A phenylalanine on a helix of fructose-1,6-bisphosphatase sits at the site studied here, where two helices offer a nanobody a patch of aromatic and aliphatic side chains edged by glutamates and histidines. All structures and binding effects described here are model predictions, and experiments might show otherwise.

The target sequence is: MYGSSCNLVITLGNNNVNGFTLNPSLGEFILTHPNIRTPEHGDTYSINEGKYTKWDEATKAYIDFLKLHQEGGKTYASRYIGSMVADVHRTLMSGGIFAYPVDSENTNGKLRTLYESFPMAFLCEQAGGKATTGAKRVLDIVPRSIHDRCPIFLGSKENVETVEEFFEIYSNNLTSAFR

The starting nanobody is: EVQLVESGGGLVQPGGSLRLSCAASGFKLKRYYAIHWVRRAPGKGEELVARINTNDGTTYYADSVKGRFTISADISKNTAYLQMNSLRVEDTAVYYCARSLAFFPGFPGTLLFRHWGQGTLVTVSS

Computed backbone of the complex, before any changes:
Amino acid sequence: MYGSSCNLVITLGNNNVNGFTLNPSLGEFILTHPNIRTPEHGDTYSINEGKYTKWDEATKAYIDFLKLHQEGGKTYASRYIGSMVADVHRTLMSGGIFAYPVDSENTNGKLRTLYESFPMAFLCEQAGGKATTGAKRVLDIVPRSIHDRCPIFLGSKENVETVEEFFEIYSNNLTSAFR
Amino acid sequence: EVQLVESGGGLVQPGGSLRLSCAASGFKLKRYYAIHWVRRAPGKGEELVARINTNDGTTYYADSVKGRFTISADISKNTAYLQMNSLRVEDTAVYYCARSLAFFPGFPGTLLFRHWGQGTLVTVSS
């Protein structure tokens, strides 16, 4: 939700995601954004950088990569509203990546798996994007409790696959170039 | 889906030339990537032959091939190339094309590739 407007984004599956805007005069949500598709790549990222020193190595390296580029390269734009729903909604519509990683104070992540991460991950996947914990597809998690938490990186397919690449390289699972 | 498909290998006499191609799909070469040619000779380990940063065009060559091999990329065709001149018997190997990100902060990695092709055989013999 933003400012003076109220938006609702819904999927019923079938890779169909629709956006509605509240019309206050009618008291109804009007279909304003049919068939939302997240771009395959985006040049924006959203993360609370106040936790930088507390992130794991893969997260630090990924964010450093987005900030640092080769001479003549393209830099990414930081966009952080500070409301998860707002930052995820922008990412869903315009592409790029939204991240809420683990940190040293929240070693399983802060977001609730069942009612925060899963709904956001499902919406993103239905719109053509991806959602990962870094190592595992969010929707492949088998939660044991409504209280479970997980990290999430969601957004454009290419951006999320880049995150997955960082986690593979900075983990002990990569030992050979030709696996 | 990211794919790399090598072609252009074959049998050639010492002193001859070949040009290998690496056709990329599922991503654009012009983004922040590097394309690598890696070879594996029979009974030997992997050797990084050449690398091109597709963002800024910088290149790197192994000492064993410097001056004889040239790596290049054609952004419009989404294809990288390895021009191999003055070929020697010891250049006989399966040549693989691999993709990495152009930059990994704080990581000394060399041959850790998530995306690579099935390879193309180059045989240099009389």

Numbering is sequential along each chain and follows no antibody scheme. Each trial is made from, and compared with, the best design so far, called the template.

The first trial makes the swap P105V in CDR3, where proline rests against target D64, F65 and F166 and hydrogen-bonds through its backbone to Y170. The variant is predicted to bind more weakly. Its pose is uncertain, but the proline ring may hold a backbone turn that valine cannot.

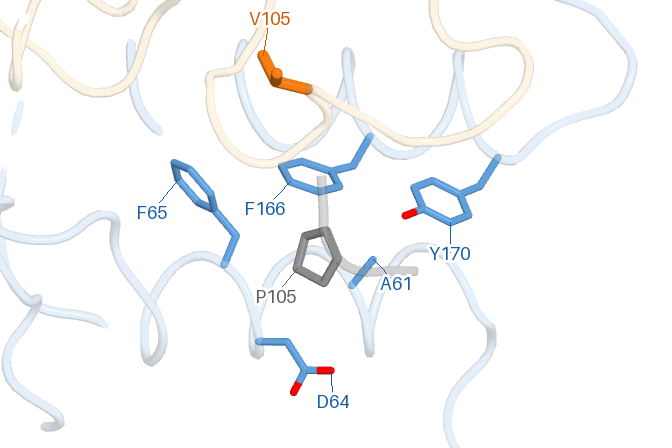
P105V overlaid on the template's pose, with the old side chain gray, the new one orange and target residues, including D64, F65 and Y170, blue. In every panel, a dashed line is a polar contact in that particular model; only those that persist from model to model count as bonds in the text.

F27W enlarges a CDR1 residue that only grazes target E158. This swap is predicted to weaken binding. No reliable pose emerges, and so marginal a contact does not explain the loss.

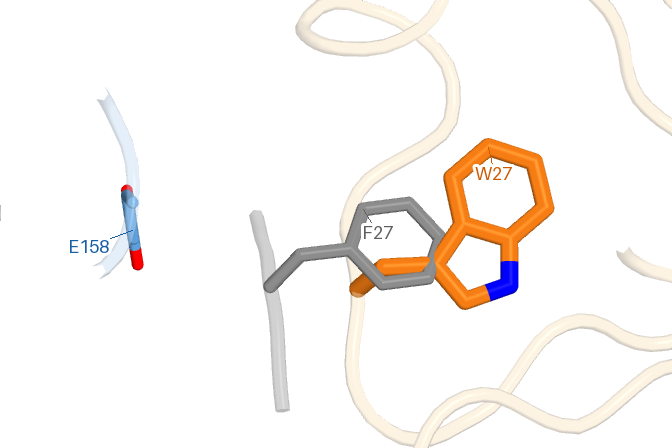
F27W beside target E158.

A102E puts a charge on a CDR3 position with no lasting target contact. The design underperforms in silico, and without a dependable pose the cause stays open.

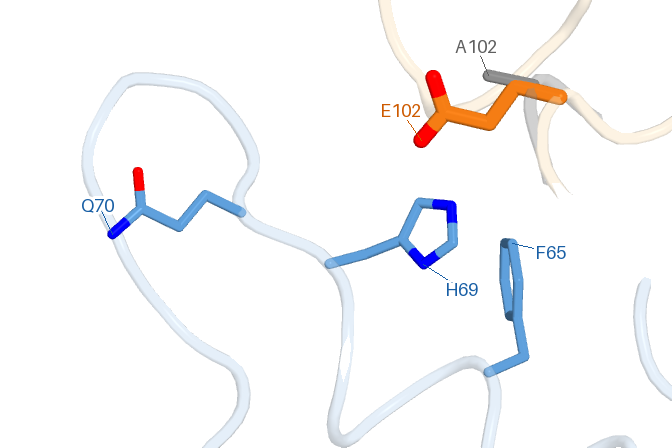
A102E with target F65, H69 and Q70.

Trial 4 pairs F104L with R114T in CDR3. The phenylalanine lies against target F166, I169 and Y170, while the arginine touches target E165, forms a salt bridge with E168 and hydrogen-bonds to the E161 backbone. Together the swaps are predicted to boost binding greatly, and both enter the template. L104 keeps the Y170 contact, and T114 hydrogen-bonds to E165 and touches I169. The nanobody also shifts: its Y33 trades a hydrogen bond to target E158 for one to E165, its L101 moves from target T162 to I169, and its P105 reaches target A61. Smaller side chains may allow better seating, though neither swap can be credited alone.

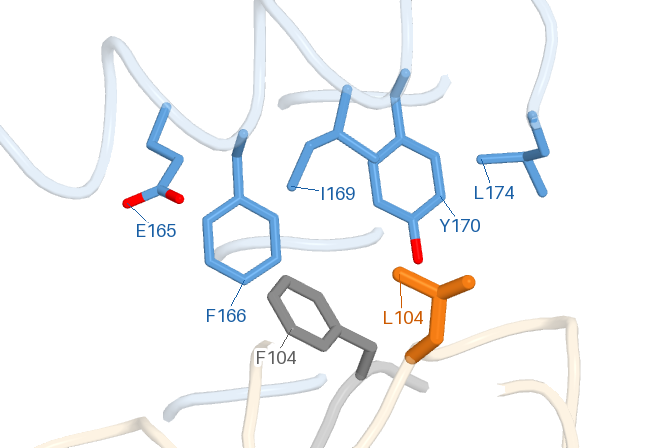
F104L with target F166, I169 and Y170.

Next, L104Y replaces the leucine on target Y170, and G109E alters a CDR3 glycine with no steady partner. The pair is predicted to diminish binding sharply. The variant cannot be placed reliably; tyrosine may crowd the helix, or the loop may need glycine's flexibility.

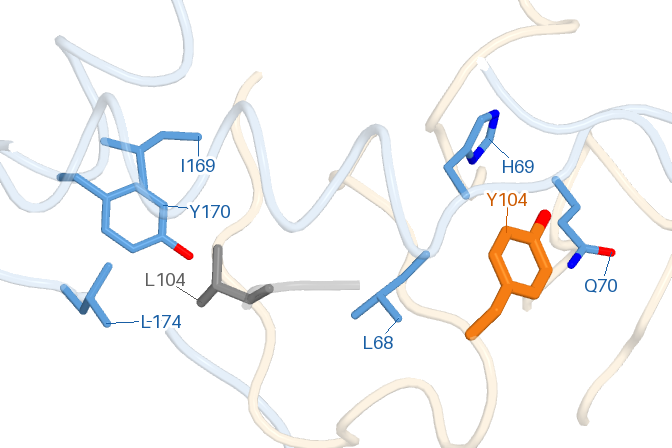
L104Y overlaid on the template's pose, with target I169, Y170 and L174.

Trial 6 combines Y32A and L112Y. In CDR1, Y32 hydrogen-bonds to target H41 and Y76 and contacts F65, H69 and T162; in CDR3, L112 leans on target I169. This design is predicted to bind far more weakly. Although its pose is unresolved, losing so well connected a tyrosine is a plausible cause, and added bulk at 112 may contribute.

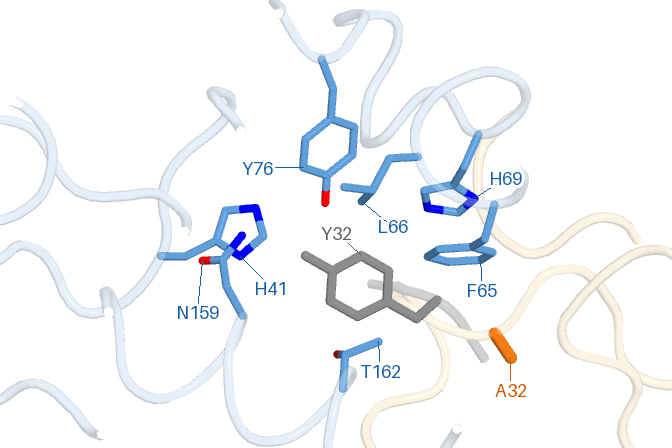
Y32A among target H41, F65, H69 and Y76.

Trial 7 applies A102E to the current template, whose alanine brushes target F65. The swap is predicted to strengthen binding and is carried forward. The glutamate lies along F65 and hydrogen-bonds to target H69, while binder K28 gains salt bridges to target E40 and E158. Since the same swap fares worse in the starting design, its value probably depends on the shifted pose bringing a partner within reach.

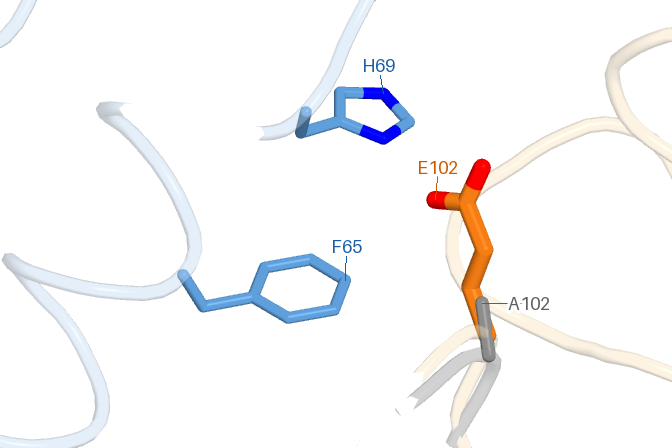
A102E with target F65 and H69.

F103Y adds a hydroxyl to the CDR3 ring that sits on target F65 and L68. The variant underperforms in silico. Tyrosine keeps both contacts, so these do not explain the result, though a polar group may be costly to bury there.

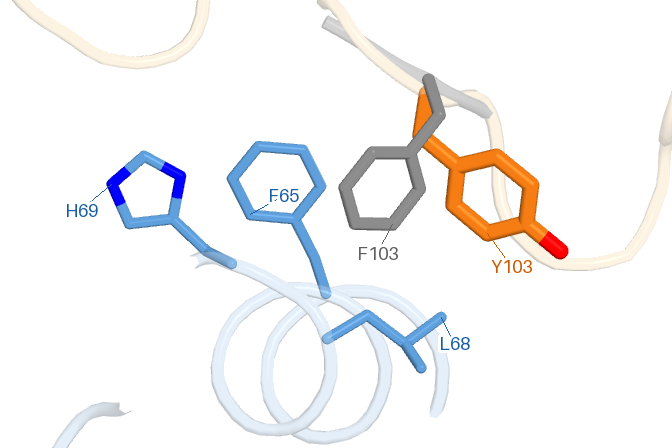
F103Y with target F65, L68 and H69.

Trial 9 joins R31D to L101R. In CDR1, R31 hydrogen-bonds to target H41 and forms salt bridges with E71 and E158; in CDR3, L101 touches target F166 and I169. The combination is predicted to weaken binding severely. With no trustworthy pose, chemistry suggests two causes: an acid now faces acids, and a charge enters a hydrophobic patch.

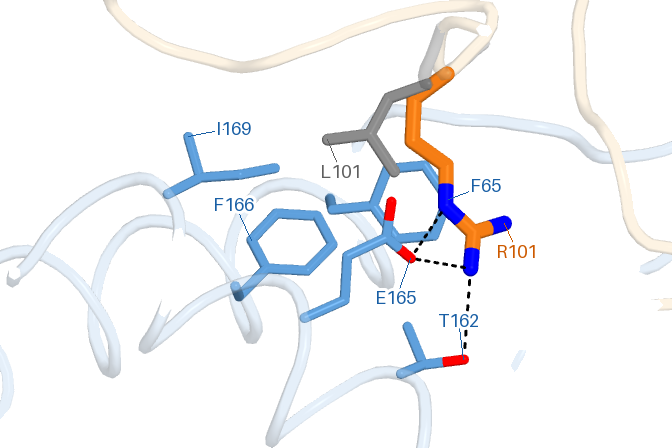
L101R with target F65, F166 and I169.

Y33H in CDR1 and R99Y in CDR3 change two partners of target E165, which engage it by a hydrogen bond and a salt bridge respectively. The resulting nanobody is predicted to bind much more weakly. H33 retains the hydrogen bond, but Y99 finds no steady contact, and binder Y32 loses its bond to target H41. The missing salt bridge is a likely factor, although it is not tested alone.

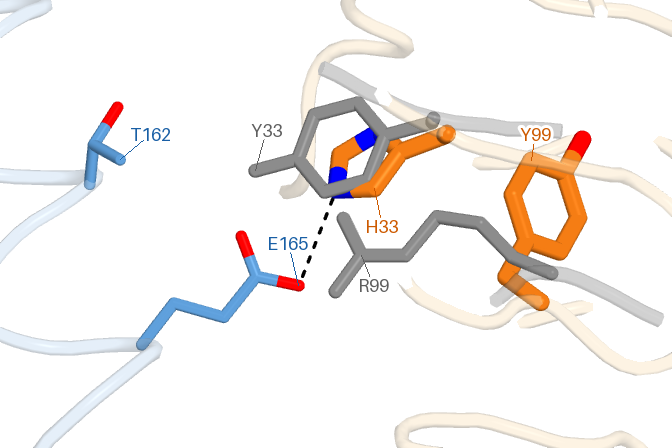
Y33H and R99Y with target T162 and E165.

R31E reverses the charge of the arginine that engages target H41, E71 and E158. Alone, it is predicted to diminish binding greatly. The glutamate hydrogen-bonds to target H41 and Y76 and pairs with K74, but it loses both original salt bridges and lies near the like charge of target D43. Binder Y32 and N55 also lose hydrogen bonds. This mostly acidic edge appears to prefer a positive side chain.

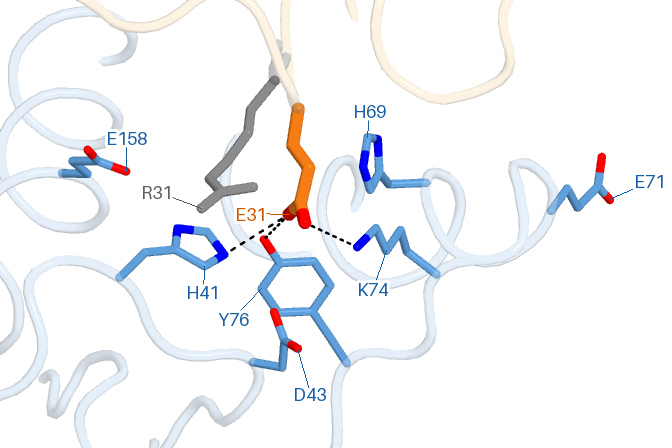
R31E among target H41, D43, E71, K74 and E158.

Trial 12 makes P105L and L111Y in CDR3. The proline meets target A61, D64, F65 and Y170, whereas L111 has no persistent contact. The design underperforms by a wide margin in silico and yields no clear pose. Loss of the proline's shape would fit the valine result, but L111Y may share the blame.

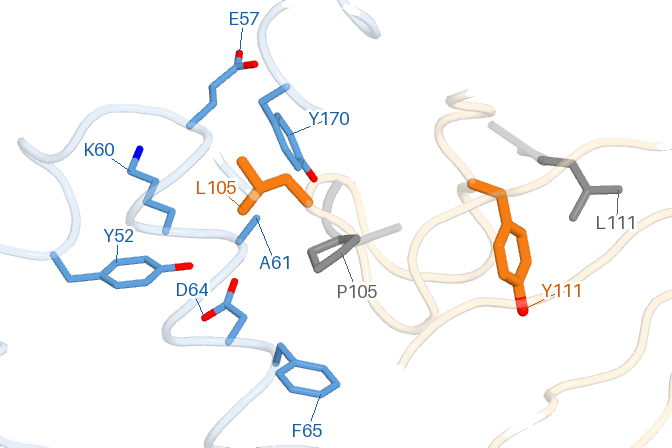
P105L and L111Y with target residues including A61, D64, F65 and Y170.

F107W enlarges a CDR3 ring lying on target Y170 and L174, while L112G removes the side chain touching target I169. These swaps are predicted to weaken binding substantially. The geometry is uncertain, so crowding by tryptophan and lost leucine packing both remain possible.

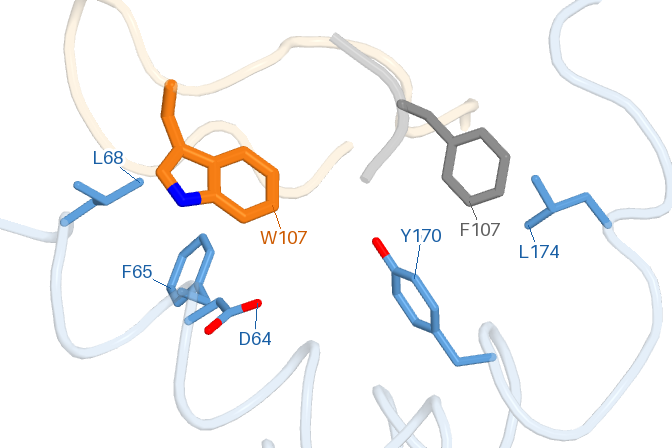
F107W overlaid on the template's pose, with target Y170 and L174.

F107G and L112F reverse that pattern, removing the ring on target Y170 and L174 and enlarging the residue on I169. This variant is predicted to bind far more weakly. F112 reaches I169 and L174, and framework V38 meets target F178, but G107 holds no contact, and binder F-free position 107 is not the only loss: binder L101 and E102 also give up some packing. The new ring apparently cannot make up for the old one.

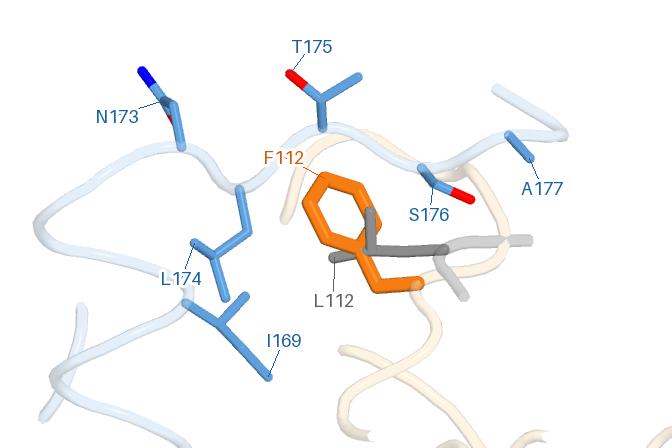
L112F with target I169, N173 and L174.

Trial 15 brings R99K and L101F, replacing the arginine paired with target E165 and the leucine on target F166 and I169. The design outperforms the template in silico and takes its place. Lysine preserves the salt bridge, while phenylalanine keeps the leucine's contacts and adds target F65, T162 and E165. A ring spanning both helices plausibly fills the site better, though the two contributions cannot be separated.

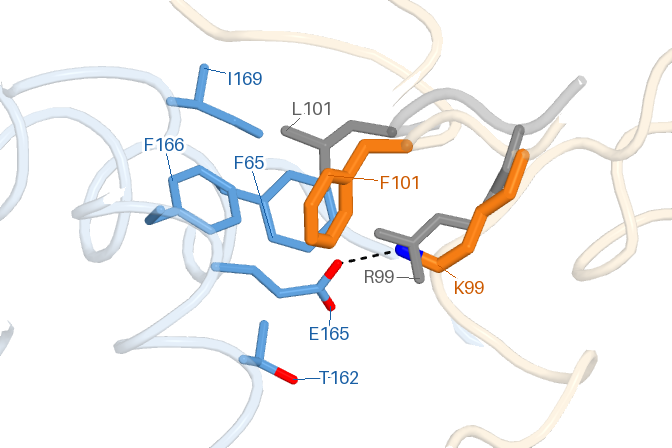
L101F and R99K with target F65, T162, E165, F166 and I169.

Y33N and P105Y alter the tyrosine bonded to target E165 and the proline against target A61, D64, F65 and Y170. The pair is predicted to diminish binding steeply. No pose is well defined; asparagine may be too short to reach E165, and tyrosine may distort the proline's turn.

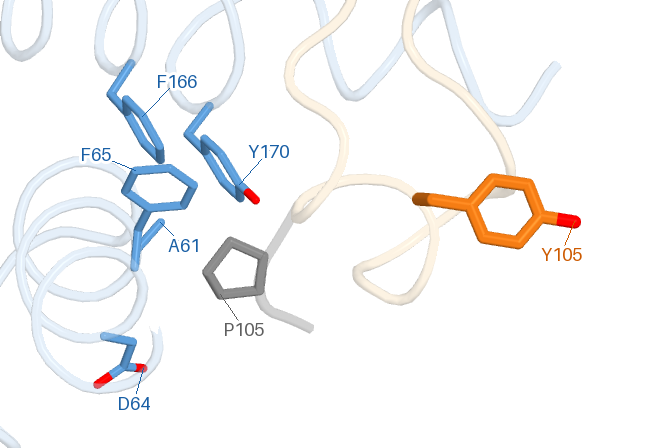
P105Y overlaid on the template's pose, with target A61, D64, F65 and Y170.

F103D places an acid where the ring contacts target F65, L68 and H69. The variant is predicted to bind much more weakly. Aspartate scarcely reaches F65, and binder E102 and L112 lose packing too, which suggests that this surface needs a large nonpolar cover.

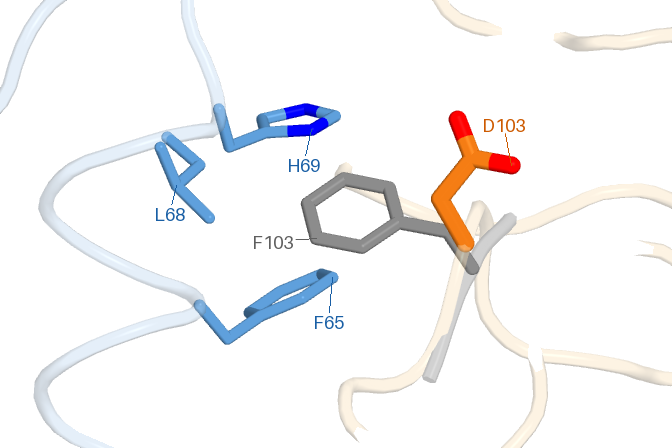
F103D with target F65, L68 and H69.

The best design overall comes from trial 15 and carries R99K, L101F, A102E, F104L and R114T. Its interface is modelled with confidence, and it is predicted to bind far more tightly than the start.

Its sequence is: EVQLVESGGGLVQPGGSLRLSCAASGFKLKRYYAIHWVRRAPGKGEELVARINTNDGTTYYADSVKGRFTISADISKNTAYLQMNSLRVEDTAVYYCAKSFEFLPGFPGTLLFTHWGQGTLVTVSS

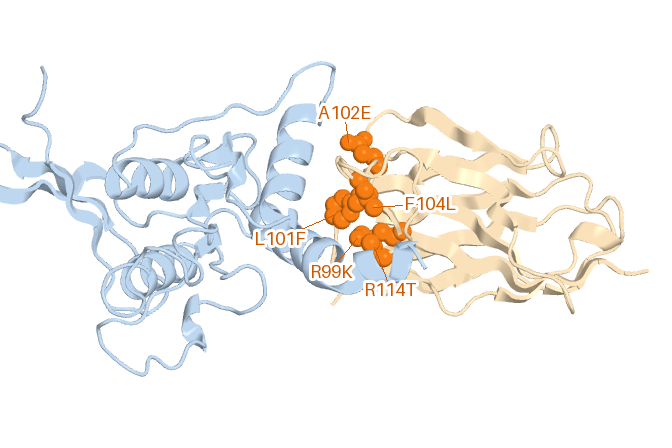
The final complex, with the target pale blue, the binder pale orange and side chains that differ from the start as orange spheres.

Against this target, the predictions favor a hydrophobic CDR3 spread across both helices. Phenylalanines at binder positions 101, 103 and 107 cover the surface formed by target F65, L68, F166, I169 and Y170, supported by proline at 105 and leucine at 112. Leucine at 104 and threonine at 114 are favored as a pair, and in the pose they produce, glutamate at 102 can reach target H69.

Around this core, the predictions favor positive side chains at binder positions 28, 31 and 99 to meet the target's glutamates, with hydrogen-bonding tyrosines at 32 and 33. They disfavor an acid at 31, added polarity at 103 and every tested replacement of proline 105. Less certainly, because the evidence comes from paired swaps, they also argue against a charge at 101, losing the charge at 99, and stripping the side chains at 32, 107 or 112.